# Replacements in a minibinder against a Planctomycetia SPASM domain protein

The target was the 4Fe4S-binding SPASM domain-containing protein from Planctomycetia.

Target sequence: MAVGEHRDCFGTMYPDNLHLKVGRTNRGKVFSVQMQRTAAMMPAERKITVDTEQWDQCTACPEFNSCYKLCVAKVALESVVATA

Starting binder sequence: SSPSEKKVEKIMDEIIELASEVAEGKLSIEETIEKLRRLKERLDEISDSPMIRMIKRWVEEAIERLEERL

Structure prediction before any mutation:
């Protein structure tokens, strides 16, 4: 039996996503990210959808602050790789 | 929170700050890799846990992606 452990969903609000796949929906528990081309020769467009029911559950979770910080750090790291 | 969690939270804050520095064009790719390597070294010093292993994996993958562009 694990002691002092996070819930199984900890850190999964945003997709595990150093490589967001174009033409797919990249699903996290709360945030889903879709990279789409709307026209030829256009850059892929990022569309984020929020599951508000899951968001409400997460904000009520005792671990919300640390869980969200972890997800923000993941997004930040993706950004470092994308823009360096 | 535990002492290990506080250390991890600080590392996460530094990752967020690194993203800002990169977005502002303040760092070369080599400087970015070096900062990530130093963060990895600090993660290696923290007691192992599933969360620490996850962050280490992300940082290592980021370093690999950046090294491919050198």
């Amino acid at each position: 039996m694990a002691v002092g452990e996070h819930r199984d969903c900890f850190g999964t609000m945003y997709p595990d996503n150093l490589h967001l796949k174009v033409g797919r929906t990249n699903r996290g528990k709360v945030f889903s990210v879709q990279m789409q081309r709307t026209a030829a020769m256009m850059p892929a467009e990022r569309k984020i959808t929020v599951d508000t029911e899951q968001w409400d559950q997460c904000t009520a979770c005792p671990e919300f602050n640390s869980c969200y910080k972890l997800c923000v750090a993941k997004v930040a790291l993706e950004s470092v790789v994308a823009t360096a | 929170s535990s002492p290990s969690e506080k250390k991890v939270e600080k590392i996460m804050d530094e990752i967020i700050e690194l993203a800002s520095e990169v977005a502002e064009g303040k760092l070369s790719i080599e400087e970015t890799i070096e900062k990530l390597r130093r963060l990895k070294e600090r993660l290696d010093e923290i007691s192992d846990s599933p969360m620490i292993r996850m962050i280490k994996r992300w940082v290592e993958e980021a370093i690999e992606r950046l090294e491919e562009r050198l």

All structures and outcomes described here were predicted computationally, and none was tested experimentally.

## M12L and W58K

In the M12L/W58K mutant, the binder's predicted hold on the target was stronger. On helix 1, L12 kept methionine's contacts with target K69, L70 and A73. On helix 3, W58 had rested against target L70 and K74, whereas K58 kept the K74 contact and formed salt bridges with target D16 and E78. This charge pairing plausibly drove the gain, although the replacements were not separated here. Both were carried forward.

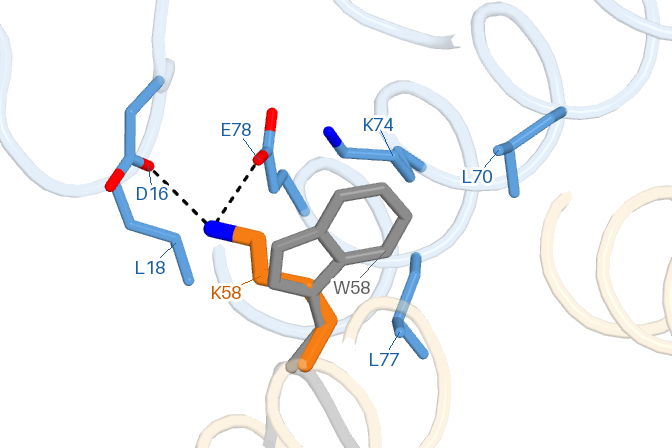
W58K beside target D16, K74 and E78, with the old side chain in gray, the new one in orange and target residues in blue. Dashes in these pictures mark polar contacts in a single prediction; only those that persist from model to model count as bonds in the text.

## P50Q

Modelling P50Q suggested unchanged binding to the target. The helix 3 proline had no consistent target contact, while glutamine reached target H6, and binder M54 met target F10. These additions apparently contributed little, and proline was retained.

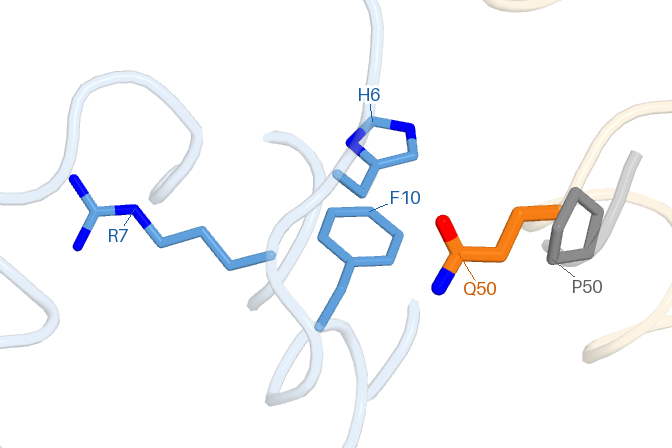
P50Q with target H6, R7 and F10.

## M54Y and K58H

Per the model, M54Y with K58H probably impaired recognition of the target. On helix 3, Y54 kept methionine's contact with target K74 and added a hydrogen bond to it. H58, shorter than lysine and mostly uncharged, lost the salt bridges to target D16 and E78. That loss may have outweighed the new bond, and neither replacement was kept.

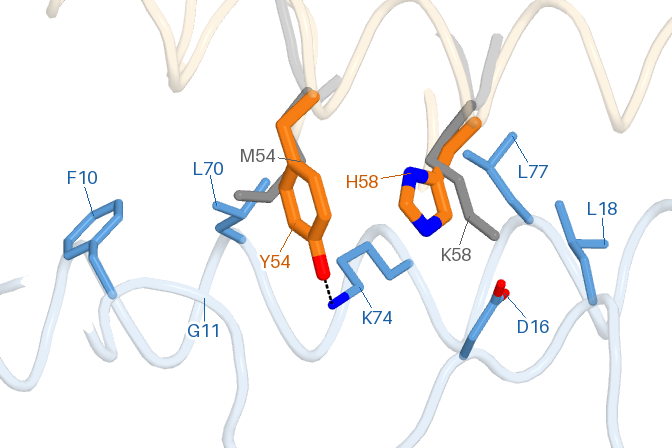
M54Y and K58H with target F10, D16 and K74.

## I15V

Taken alone, the I15V mutant was predicted to bind about as tightly as the best design so far. Valine, one carbon smaller, preserved this helix 1 position's contacts with target A73 and L77, which may explain the tolerance. Isoleucine stayed.

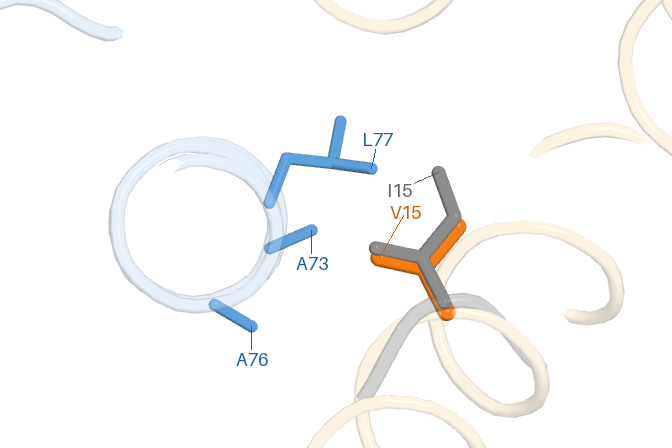
I15V with target A73, A76 and L77.

## A19L

In the A19L mutant, the computed hold on the target was unchanged. Alanine on helix 1 touched target A76, and leucine extended to S79 and V80 as well, but binder I29 lost contact with target A84. The larger side chain seemed to fit without net benefit and was not adopted.

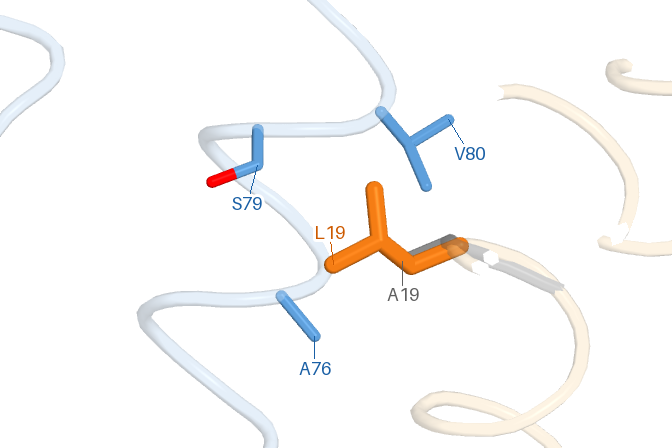
A19L with target A76, S79 and V80.

## L18A and A62Y

Modelling L18A with A62Y suggested far poorer binding. Binder position 18, on helix 1, only grazed target V80 before and after. On helix 3, A62 had brushed target L77 and V81, whereas tyrosine pressed against target L18, L77, E78 and V81 and hydrogen-bonded to E78 and the K74 backbone. Binder V59 lost target L77, while binder L36 gained it.

The richer contacts did not explain the decline. Tyrosine may have crowded the interface, or removing leucine may have loosened the binder's own core. Both replacements were discarded.

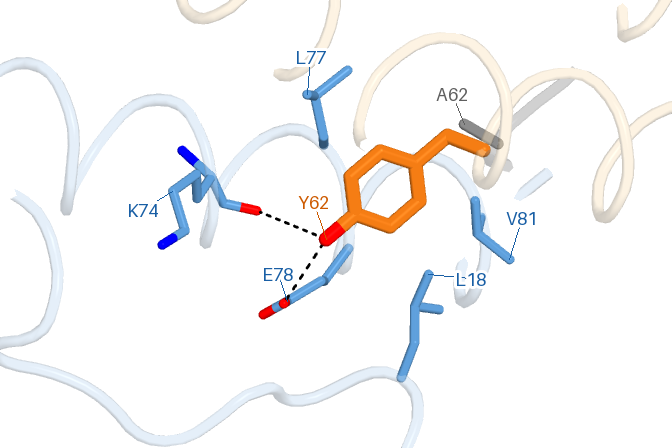
A62Y with target L18, K74, L77, E78 and V81.

## I16L and A62N

According to the model, I16L with A62N probably weakened recognition of the target. L16 on helix 1 met target V72 and A73, as isoleucine had. N62 engaged target L77 and V81 more closely than alanine and hydrogen-bonded to the L77 backbone. Placing a polar amide between hydrophobic residues may have been costly, although an effect of I16L could not be excluded. The pair was dropped.

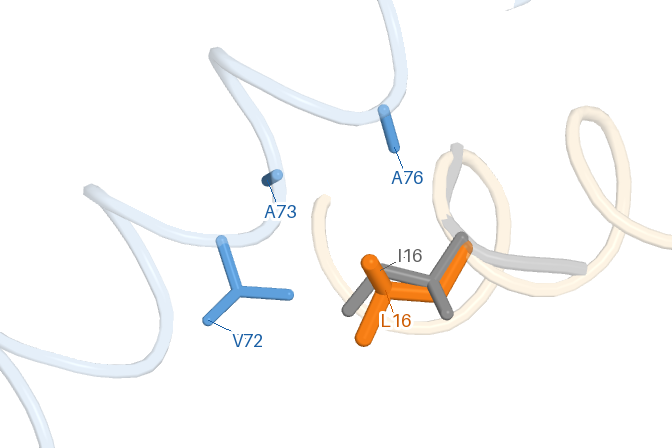
I16L with target V72, A73 and A76.

## R69W

On its own, the R69W mutant was expected to bind about as well as the best design so far. Arginine, at the end of helix 3, had hydrogen-bonded to the backbone of target V81 and A84, while tryptophan found no lasting partner. Those bonds therefore appeared dispensable, though arginine remained.

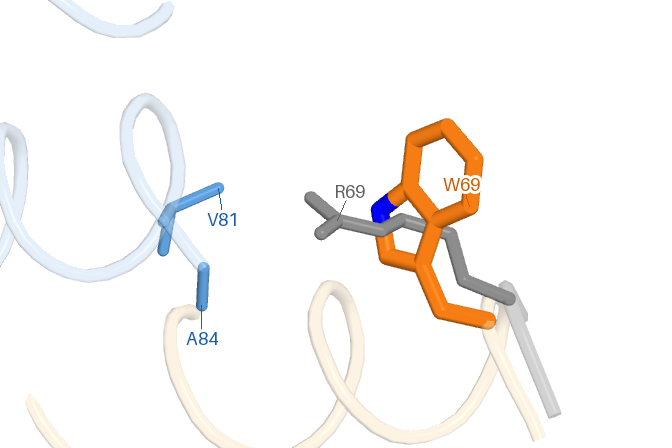
R69W with target V81 and A84.

## M54Q

In the M54Q mutant, the binder's modelled hold on the target was stronger. Methionine had simply leaned on target K74. Glutamine hydrogen-bonded to K74 and the backbone of target F10 and lay against target L70, while binder I55 gained contacts with target A73 and L77. An amide can both donate and accept hydrogen bonds, which likely suited a site offering a lysine and an accessible backbone. M54Q was carried forward.

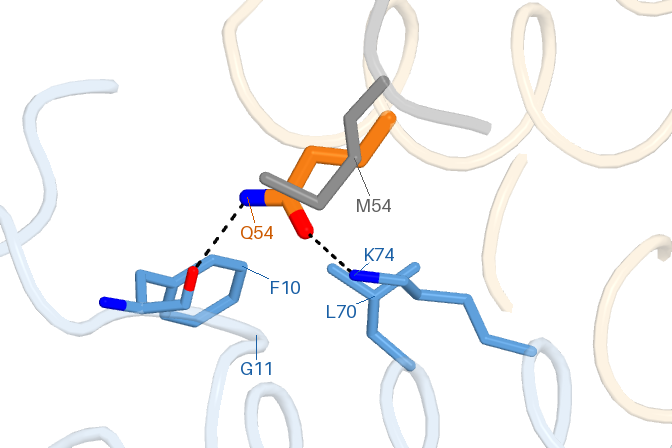
M54Q with target F10, G11, L70 and K74.

## V22W

The prediction for V22W suggested better binding. Valine on helix 1 had touched target V80, T83 and A84. Tryptophan kept V80 and A84 and hydrogen-bonded to T83, so its broad ring and polar NH may have matched this mostly hydrophobic end of the target helix.

Shifts elsewhere could also have mattered. Binder L36 and L66 reached target L77 and V80, respectively, while binder I55 lost its new contacts and V59 left target L77. V22W joined the best design so far.

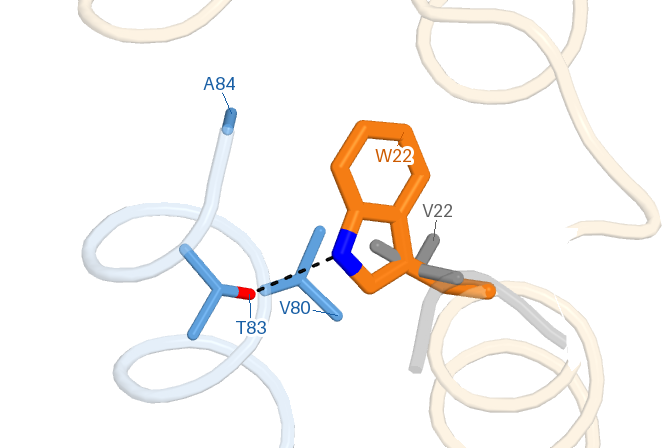
V22W with target V80, T83 and A84.

## L12M and I15R

Per the model, L12M with I15R probably impaired recognition severely. Binder L12 had contacted target K69, L70 and A73, and I15 had contacted A73 and L77. The mutant could not be placed reliably on the target, so its contacts were unknown. Because methionine had been accommodated in the starting design, the likelier cause was arginine's charge facing a hydrophobic patch. Neither replacement was retained.

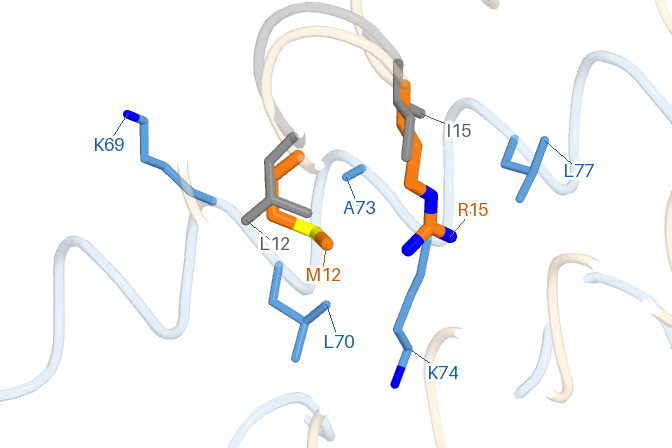
L12M and I15R with target K69, L70, A73 and L77.

## P50S

By itself, P50S was predicted to leave binding about level with the best design so far. In that design, proline now rested against target H6, whereas serine only skimmed target H6 and F10. Close contact here seemed unnecessary, and proline stayed.

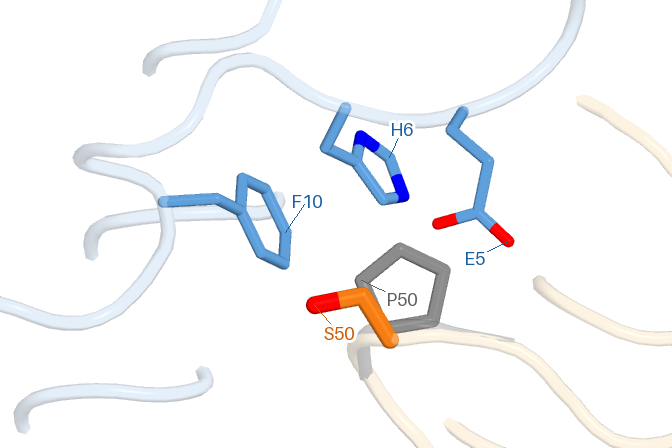
P50S with target E5, H6 and F10.

## E9D

In the E9D mutant, the predicted grip on the target was unchanged. Glutamate on helix 1 had made marginal contact with target S66 and K69, and the shorter aspartate formed a salt bridge with K69. Binder D13 already paired with that lysine, perhaps leaving little to gain. E9D was not adopted.

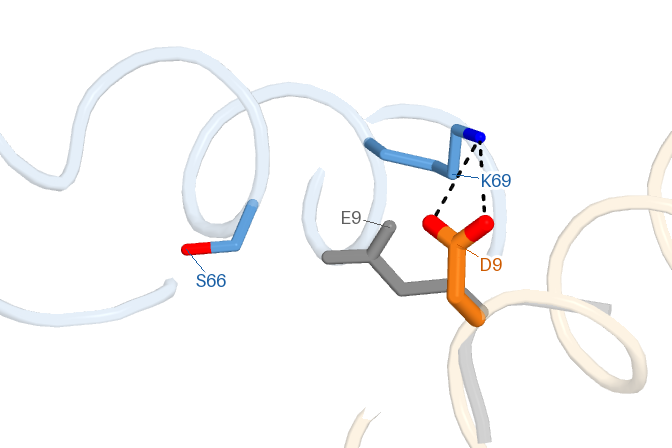
E9D with target S66 and K69.

## R53L

Modelling R53L suggested no change in binding. Neither side chain at this helix 3 position consistently touched the target, which probably explained why removing the charge mattered little. Binder M51 lost its contact with target L70 at no evident cost. Arginine was kept.

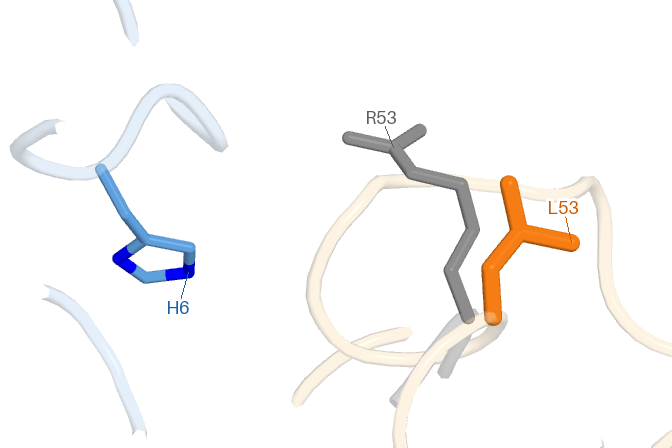
R53L with target H6.

## P50A

According to the model, P50A probably left recognition intact. Alanine traded proline's contact with target H6 for glancing contacts with target G4, H6 and F10. As with glutamine and serine, the result pointed to a permissive position, and the replacement was not carried forward.

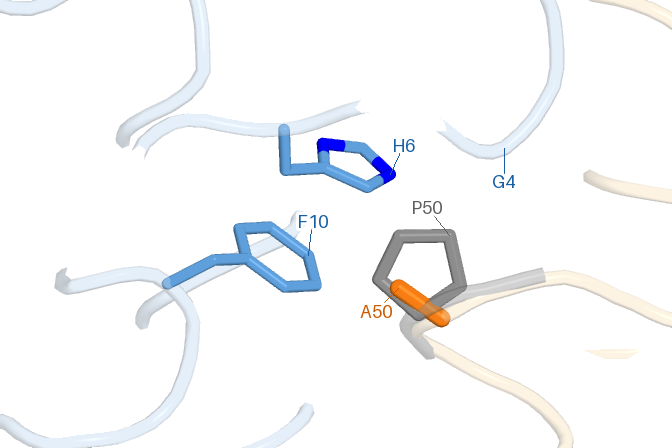
P50A with target G4, H6 and F10.

## T32I

Taken alone, the T32I mutant was computed to bind about as tightly as the best design so far. Threonine on helix 2 had scarcely reached target V80, while isoleucine settled against it. Binder A62 and L66 also gained contacts with target L77 and V81, respectively. The added hydrophobic contact brought no clear advantage, and threonine remained.

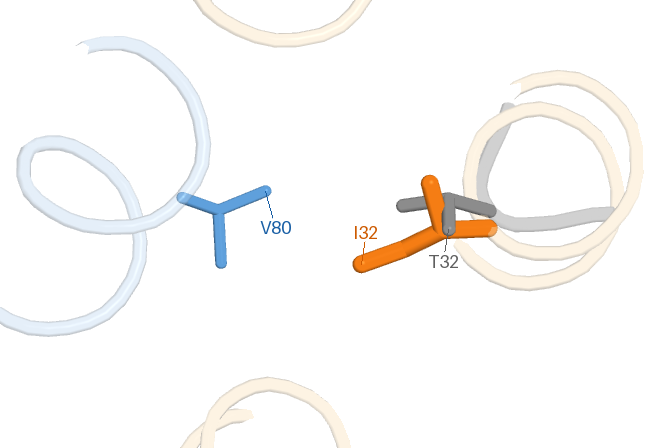
T32I with target V80.

## K58Q

In the K58Q mutant, the binder's predicted hold on the target was weaker. Lysine had bridged target D16 and E78 while lying along K74 and L77, and glutamine kept only the K74 contact. This single replacement supported the inference that the site favored a long, positively charged side chain. K58 was retained.

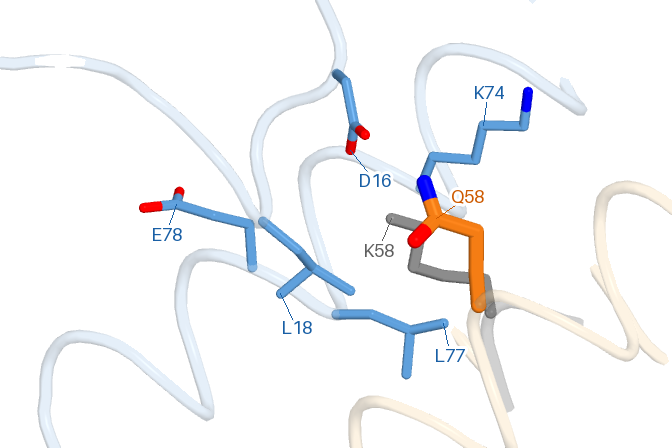
K58Q with target D16, K74, L77 and E78.

## Q54M and K58W

The prediction for Q54M with K58W, which restored two starting residues, suggested far poorer binding. M54 lost the hydrogen bonds to target F10 and K74 and only brushed L70. W58 lay against target L70 and K74 without the salt bridges to D16 and E78. The large decline was consistent with losing both sets of polar interactions, though their shares could not be separated. The pair was rejected.

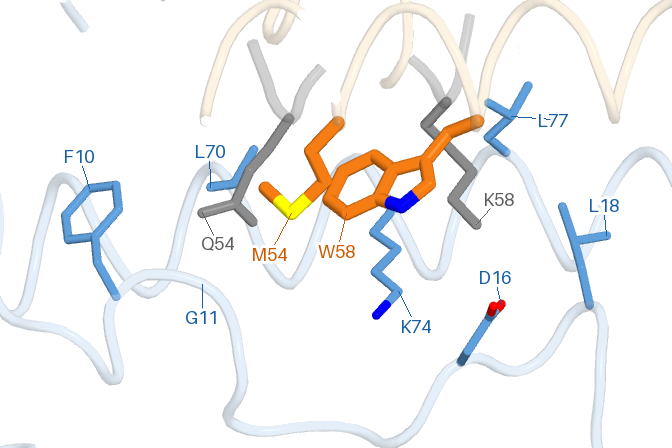
Q54M and K58W with target F10, D16, L70 and K74.

## R53T

Per the model, R53T probably left recognition of the target intact. Like arginine and leucine, threonine made no persistent target contact, suggesting that position 53 lay outside the interface. The replacement was not kept.

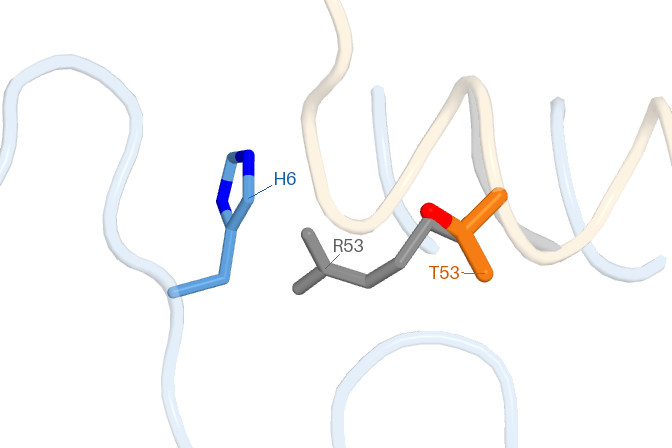
R53T with target H6.

## The final design: M12L, V22W, M54Q and W58K

The best design overall combined M12L, V22W, M54Q and W58K. It was predicted to bind far better than the starting design, and its interface was modelled with confidence.

Final binder sequence: SSPSEKKVEKILDEIIELASEWAEGKLSIEETIEKLRRLKERLDEISDSPMIRQIKRKVEEAIERLEERL

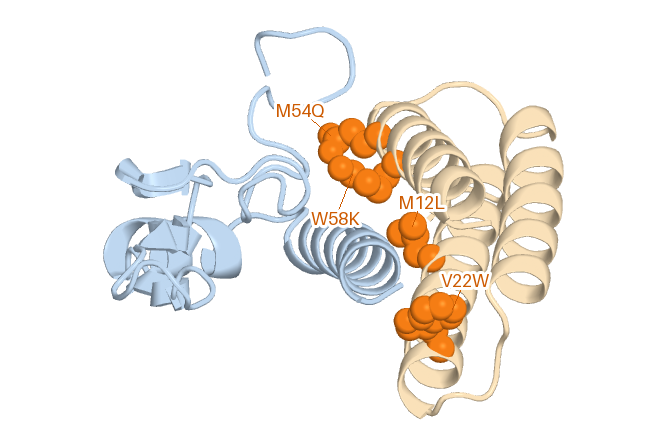
The final complex, with the target in pale blue, the binder in pale orange and side chains that differ from the start as orange spheres.

## What the predictions favored

The predictions favored a hydrophobic face along the target helix from K69 to T83. Binder L12, I15, I16 and A19 supplied much of it, supported by L36, M51 and I55, while D13 paired with target K69. At binder position 22, tryptophan was preferred to valine, apparently because it could cover target V80 and A84 while hydrogen-bonding to T83.

Beside this face, the predictions favored matched polar side chains on helix 3: glutamine at 54 to link target K74 and the F10 backbone, and lysine at 58 to pair with target D16 and E78. The replacements tried at binder positions 9, 19, 32, 50, 53 and 69 made little difference, even when they added contacts.

The clearest change to avoid was removing the positive charge at binder position 58. The predictions also leaned toward keeping binder position 15 hydrophobic, A62 small and L18 in place, although the unfavorable results there all came from paired replacements.